Q: What surface does this binder cover on its target, the sensor protein FixL from Planctomycetaceae?

A: It lies along one target helix and reaches the following loop and a nearby strand. All the structures and binding changes here are computed from predicted interfaces, with nothing measured.

Q: The target sequence is: MSYQSSEYLVENWNQEQLDLELSAPHQAVGDAVICVDRDGILVLWNPGAERLFGFSSQEAIGEPLDLIIPHAYRKPHWEGFHAAMRQNQTRLGTKVIRVPMLRKDKSQFRGALTVGIVRGENNRIERIGAMIREETENKGTQE

The starting minibinder, 65 residues long, is: QEEEEEDEEEEEILDRFADAYEELVEGYENGEISEEDLFAAIYIMIQFGVVELPDILEHIRRRRQ

How do they meet?

A: The binder's first helix sets Arg16, Phe17 and Leu24 against the target helix, while Glu9 and Glu23 form salt bridges to target Arg86 and Lys75. Its second helix contributes Asp37, Ala41, Ile44, Met45 and Phe48, and the next loop adds Val50. This is our first baseline, meaning the best design so far, on which each round builds.

Q: Assume Ile33Val/Glu36Asp/Asp37Leu is introduced into the binder. Is binding predicted to drop?

A: Yes, sharply. Loop residue Ile33 and second-helix Glu36 have no steady target contacts, but Asp37 hydrogen-bonds to target Tyr73, which a leucine side chain cannot do. That may contribute, though the variant has no reliable placement and the three mutations cannot be separated.

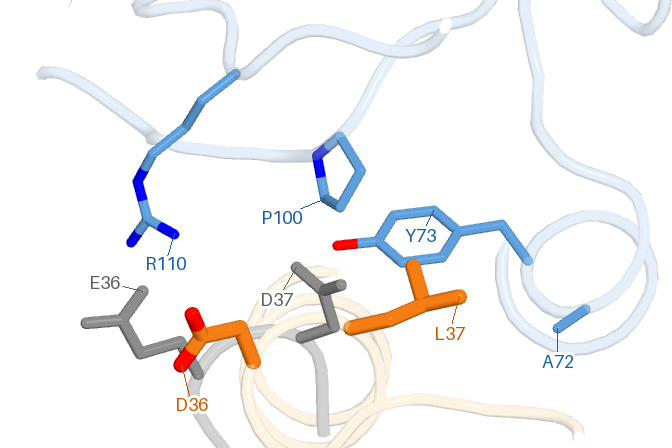
Asp37Leu and Glu36Asp near target Tyr73, Pro100 and Arg110, with old side chains gray, new ones orange and target residues blue. Throughout, dashed lines are the polar contacts of just the one model drawn; a bond that most other predictions lack is treated as absent in the text.

Q: Say we engineer in Ala41Leu. Is the prediction a gain, a loss or no real change?

A: A loss. Ala41, on the second helix, nestles against target Tyr73 and Pro76. Leucine may be too bulky for that space, but the modelled complex is too uncertain to confirm it.

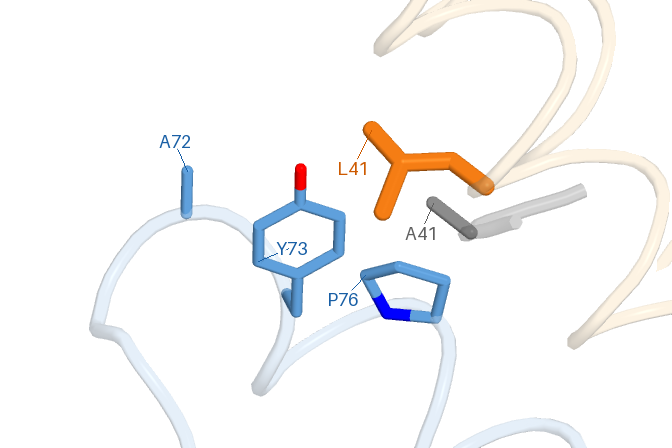
Ala41Leu beside target Ala72, Tyr73 and Pro76.

Q: Would swapping the baseline for Arg16Leu/Ile33Tyr/Glu36Trp improve predicted binding?

A: No, it's a large setback. Arg16 rests against target Glu79, so leucine removes a positive charge beside an acid. The other mutations put large aromatics at positions without steady contacts. With no trustworthy structure for the variant, the cause stays open.

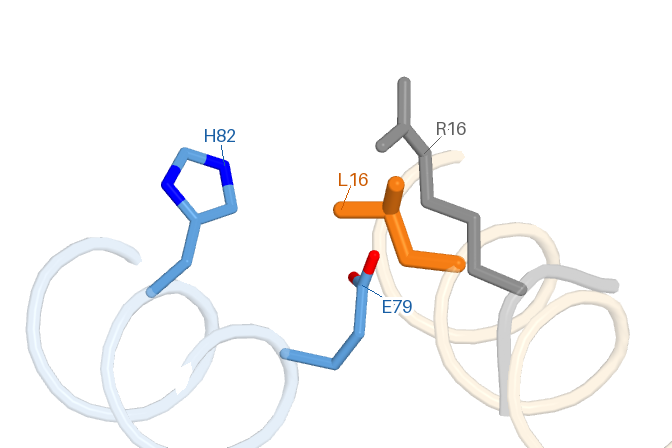
Arg16Leu beside target Glu79 and His82.

Q: Is Ile33Met/Glu36Leu/Tyr43Phe expected to bind less well than the baseline?

A: Yes, far less well. Tyr43, on the second helix, only grazes target Val96 and Ile97, and the other two have no lasting partners. The binder gives up a hydroxyl and a charge, but those sparse contacts don't explain the drop, and the new ones are uncertain.

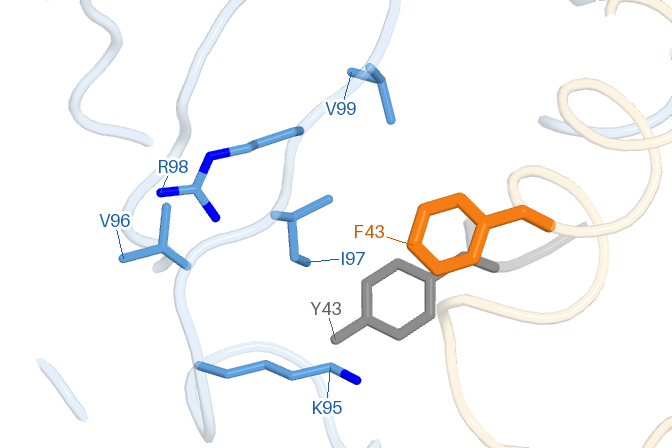
Tyr43Phe alongside target residues Lys95 through Val99.

Q: I'm deciding whether to order Glu9Asp. Is it predicted to bind better or worse?

A: Worse. Glu9 lies against target Arg86 and pairs with its charge. Aspartate keeps the negative charge but is one carbon shorter, so reach or packing may suffer. That is an inference, since the variant cannot be placed with confidence.

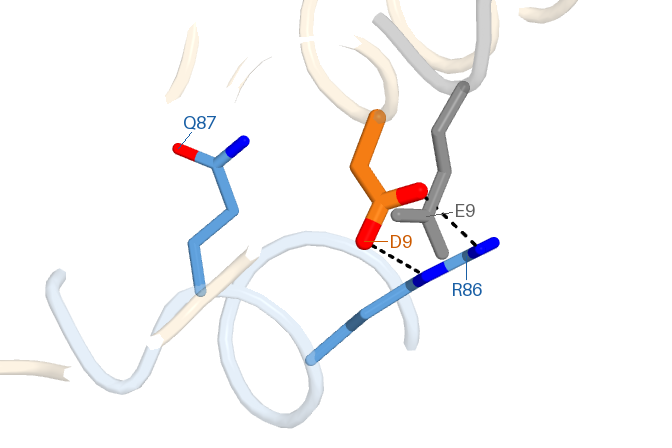
Glu9Asp near target Arg86 and Gln87.

Q: Assume Val50Asn goes in. Is binding predicted to drop?

A: No, it's predicted to rise greatly, and this becomes the baseline. Valine touches target Ala83 and Ala84. Asparagine instead lies against Gln87, Gln89 and Thr90, hydrogen-bonding to Gln87 and the backbones of Gln89 and Arg91. Its amide seems well suited to this polar stretch of target. Elsewhere, binder Ile13 and Ala20 gain packing, while the Glu23 salt bridge and Asp37 hydrogen bond are lost.

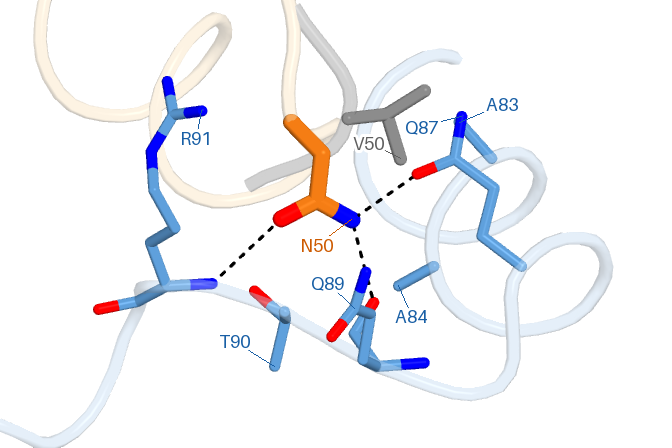
Val50Asn among target Ala83, Ala84, Gln87, Gln89, Thr90 and Arg91.

Q: Say we add Gly49Ser. Gain, loss or no real change?

A: A large predicted loss. Gly49 ends the second helix, brushing target Gly80, Ala83 and Gln87. Serine makes a backbone hydrogen bond to target Arg91, but binder Gln47 loses its bond to that residue, and Ile44 and Phe48 lose some packing. The position may need glycine's small size or backbone freedom.

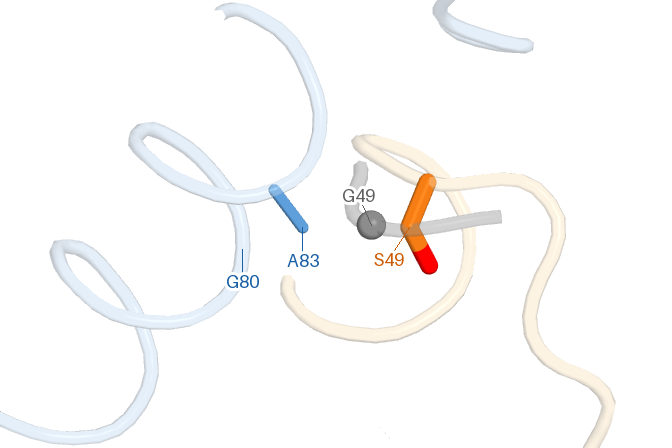
Gly49Ser beside target Gly80 and Ala83.

Q: Would moving to Glu10Tyr/Phe17Met/Ile44Tyr improve our hit?

A: Yes, it's a predicted improvement, and all three carry forward. Ile44 contacts target Leu92, Ile97 and Val99. Tyrosine keeps the latter two and reaches His77, with both packing and a hydrogen bond. On the first helix, Met17 retains target Glu79 but lacks phenylalanine's contacts with Gly80 and Ala83, while the previously unengaged position 10 now skims Gln87. Tyr44 is a plausible contributor, but this round doesn't isolate it.

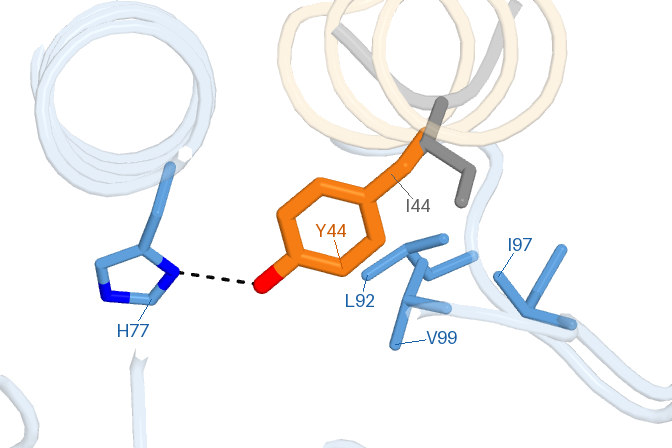
Ile44Tyr with target His77, Leu92, Ile97 and Val99.

Q: Does Ile33Leu/Glu36Tyr/Phe48Ile bind less well than this baseline in the predictions?

A: Yes, much less well. In this baseline, Ile33 leans on target Tyr73, and Glu36 forms salt bridges with target Arg110 and Lys139. Leu33 merely grazes Ala72, and Tyr36 touches Arg110 without either bridge. Ile48 keeps the target's Gly80, Phe81 and Leu92 but loses Ala84 and Ile128. Each mutation gives something up, so none can take the blame alone.

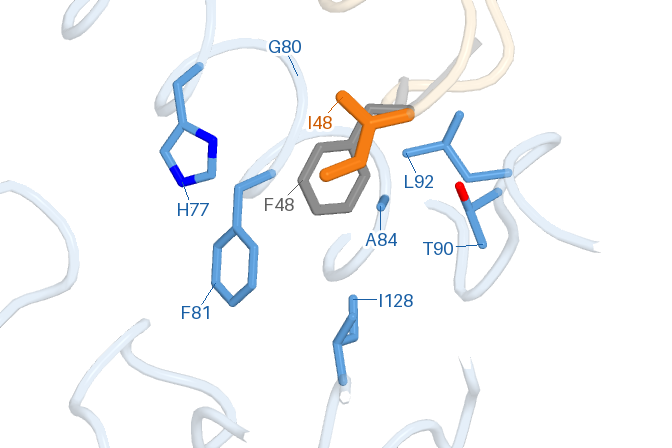
Phe48Ile among target Gly80, Phe81, Ala84, Leu92 and Ile128.

Q: If I order Gly27Tyr, should I expect better or worse binding?

A: Far worse. Neither residue makes steady target contact from this first-helix position, yet the binder shifts, losing its salt bridges to target Glu79 and Lys75 and the Ile46 backbone bond to target Arg91. Perhaps the large ring disturbs how the binder's own helices fit together.

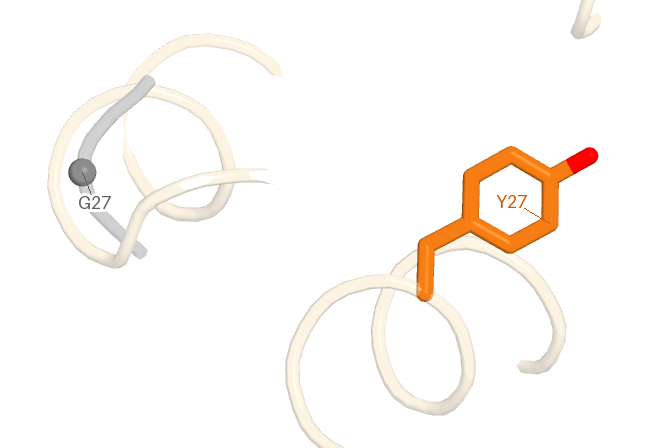
Gly27Tyr, with the old binder overlaid on the new pose and no target residue close enough to draw.

Q: Assume Glu12Arg/Tyr44Phe/Phe48Leu is introduced. Does predicted binding fall?

A: No, it stays about level, and the baseline stands. Arg12, on the first helix, loses glutamate's salt bridge to target Arg86. Phe44 cannot hydrogen-bond to target His77, but still covers His77, Ile97 and Val99 and adds Leu92. Leu48 keeps much of phenylalanine's packing. The Tyr44 hydroxyl therefore looks dispensable, unless the mutations offset one another.

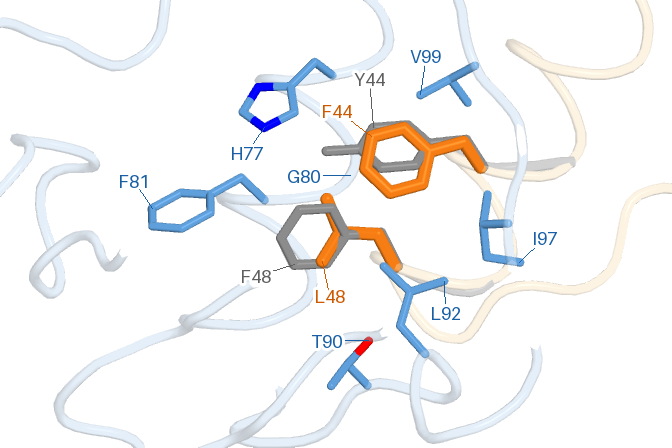
Phe48Leu and Tyr44Phe with target His77, Phe81, Leu92, Ile97 and Val99.

Q: Say we make Phe48Leu alone. Gain, loss or no real change?

A: No real change is predicted, so Phe48 stays. Leucine lets go of target Ala84 and Ile128 but holds Gly80, Phe81, Leu92 and the backbone bond to Thr90. An aromatic ring seems optional here. Isoleucine keeps those same contacts, so the loss in its round may stem from its different branching or from the mutations at 33 and 36.

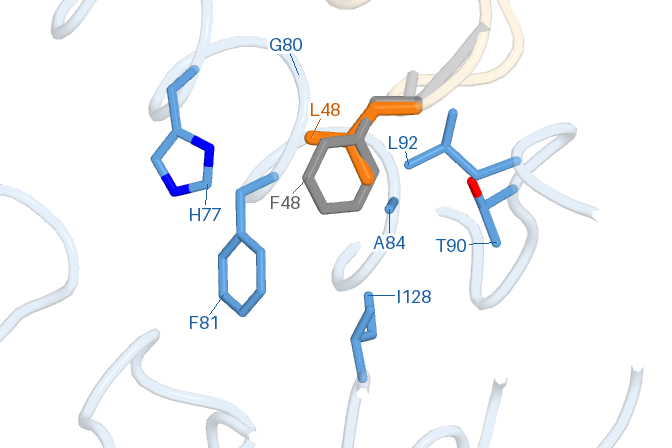
Phe48Leu among target Gly80, Phe81, Ala84, Thr90, Leu92 and Ile128.

Q: Would Gly27Tyr/Glu35Leu/Glu52Asp improve on the baseline?

A: No, it's a large predicted setback, with no dependable bound structure. Gly27 and second-helix Glu35 have no steady target partners, while loop residue Glu52 pairs with target Arg91. Gly27Tyr is damaging alone, which makes it the leading suspect.

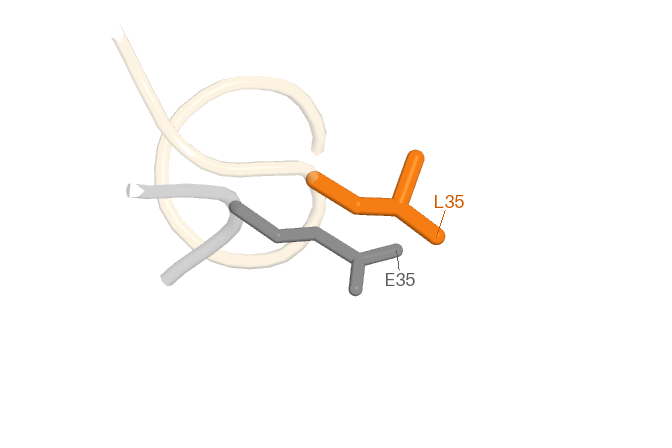
Glu35Leu, with the variant overlaid on the earlier design's pose and no target residue close enough to draw.

Q: Is Glu9Leu predicted to bind less well than the baseline?

A: No, about as well, and it isn't adopted. Leucine loses the salt bridge to target Arg86 but still lies against it. Given the drop with aspartate, side-chain packing may matter more here than charge, although those rounds use different baselines.

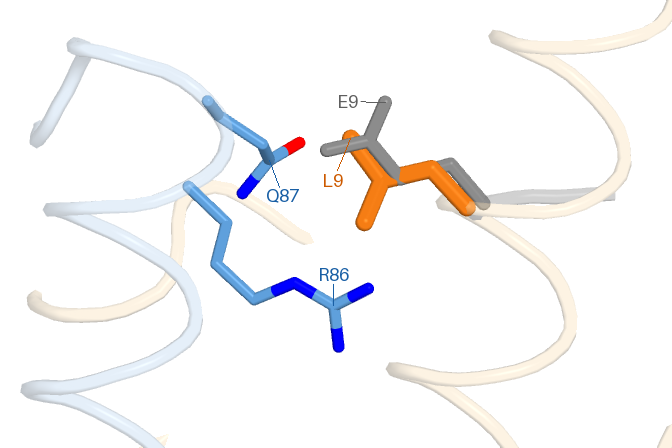
Glu9Leu near target Arg86 and Gln87.

Q: I'm considering ordering Gly49His. Better or worse?

A: Predicted binding is far worse. Glycine's backbone hydrogen-bonds to target Gln87 in this baseline. Histidine instead contacts Arg91 and hydrogen-bonds to Lys95, and the binder moves. Its second helix gains contacts with target Tyr73 and Pro100, but Met17, Ala20 and Leu24 on the first lose packing. As with serine, adding a side chain here appears to unsettle other parts of the interface.

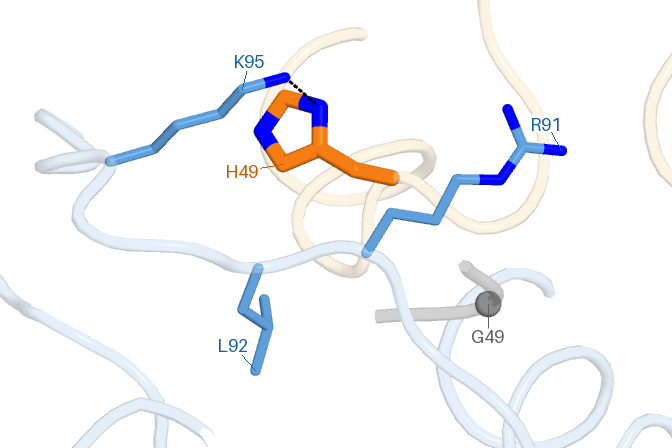
Gly49His near target Arg91, Leu92 and Lys95, with the old binder overlaid on the new pose.

Q: Assume Glu52Asp comes in by itself. Is binding predicted to drop?

A: No, it stays roughly level, and Glu52 remains. The shorter acid still pairs with target Arg91, although binder Ile46 and Gln47 lose hydrogen bonds to that residue. This mutation alone therefore doesn't account for the earlier loss alongside Gly27Tyr and Glu35Leu.

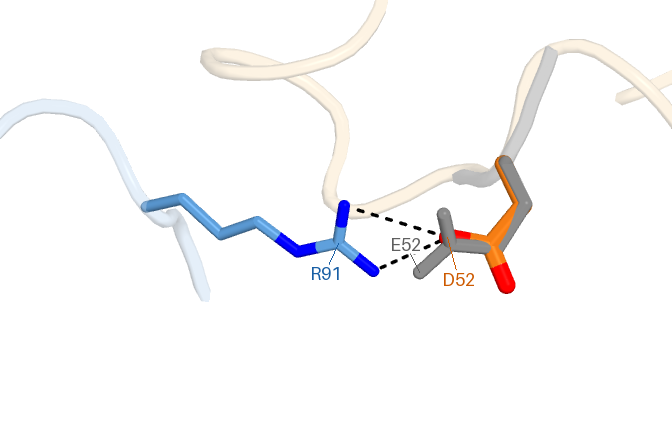
Glu52Asp beside target Arg91.

Q: Say we engineer in Glu12Asp. What is the predicted effect?

A: No real change, so the baseline holds. Aspartate preserves the salt bridge to target Arg86 and also packs against it, while binder Arg16 loses its bridge to target Glu79. Either acid seems able to reach from position 12.

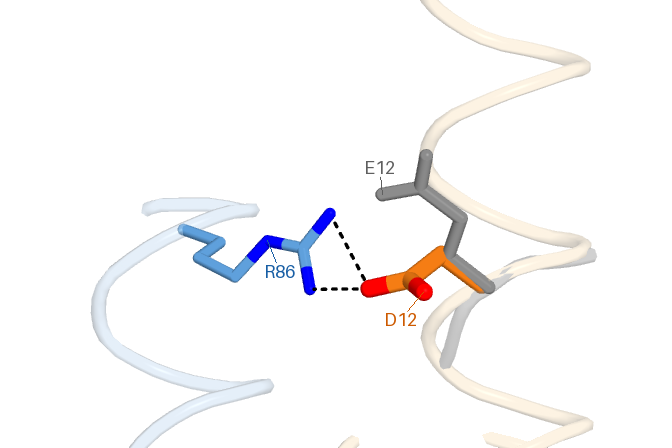
Glu12Asp beside target Arg86.

Q: Would trading the baseline for Ile46Phe improve predicted binding?

A: No, it's a setback. Both residues hydrogen-bond to target Arg91 through the backbone of the second helix, and binder Tyr44 even gains contact with target Leu92. The contacts don't explain this loss.

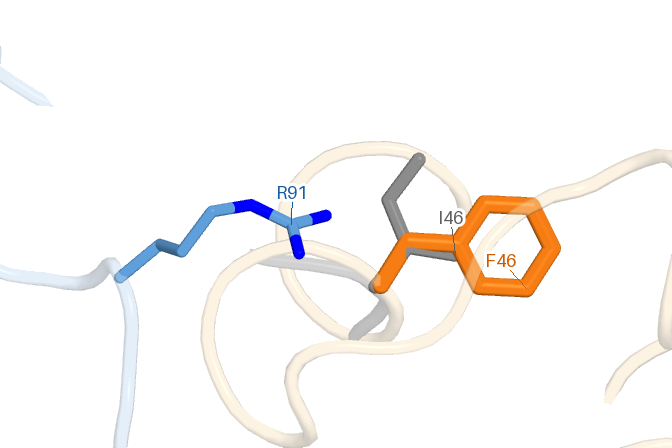
Ile46Phe beside target Arg91.

Q: Which design comes out best overall?

A: The one carrying Glu10Tyr/Phe17Met/Ile44Tyr/Val50Asn. It is predicted to bind far better than the start, and its interface is modelled with confidence.

Its sequence is: QEEEEEDEEYEEILDRMADAYEELVEGYENGEISEEDLFAAIYYMIQFGNVELPDILEHIRRRRQ

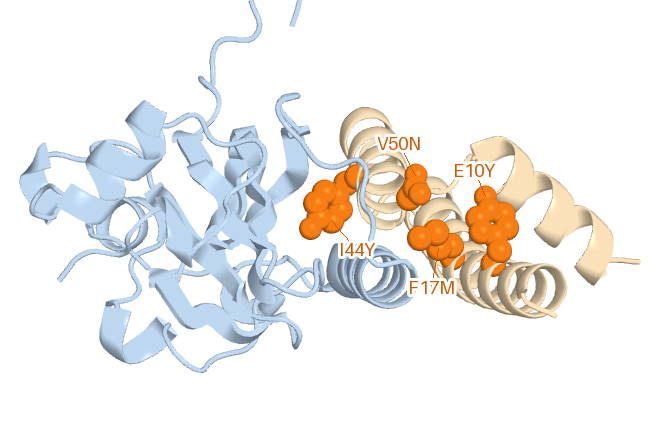
The whole final complex, with the target pale blue, the binder pale orange and the side chains that differ from the start as orange spheres.

Q: So what does this target want from a binder?

A: The predictions favor a hydrophobic center with polar edges. At binder position 48, phenylalanine or leucine suits target Gly80, Phe81 and Leu92. At 44, an aromatic ring fits against target His77, Ile97 and Val99, though its benefit is never isolated. The clearest gain comes from asparagine at 50, which offers hydrogen bonds to the target loop around Arg91.

Around that center, the best design has acids at 12, 23, 36 and 52 facing the target's Arg86, Lys75, Arg110 and Arg91, respectively. Either acid serves at 12 and 52, and position 9 accepts glutamate or leucine.

The predictions also favor keeping Gly27, Ala41 and Gly49 small, and avoiding aspartate at 9 and phenylalanine at 46. Ile33 and Glu36 are safest left alone, since every round that changes them fares far worse, although always with a third mutation present.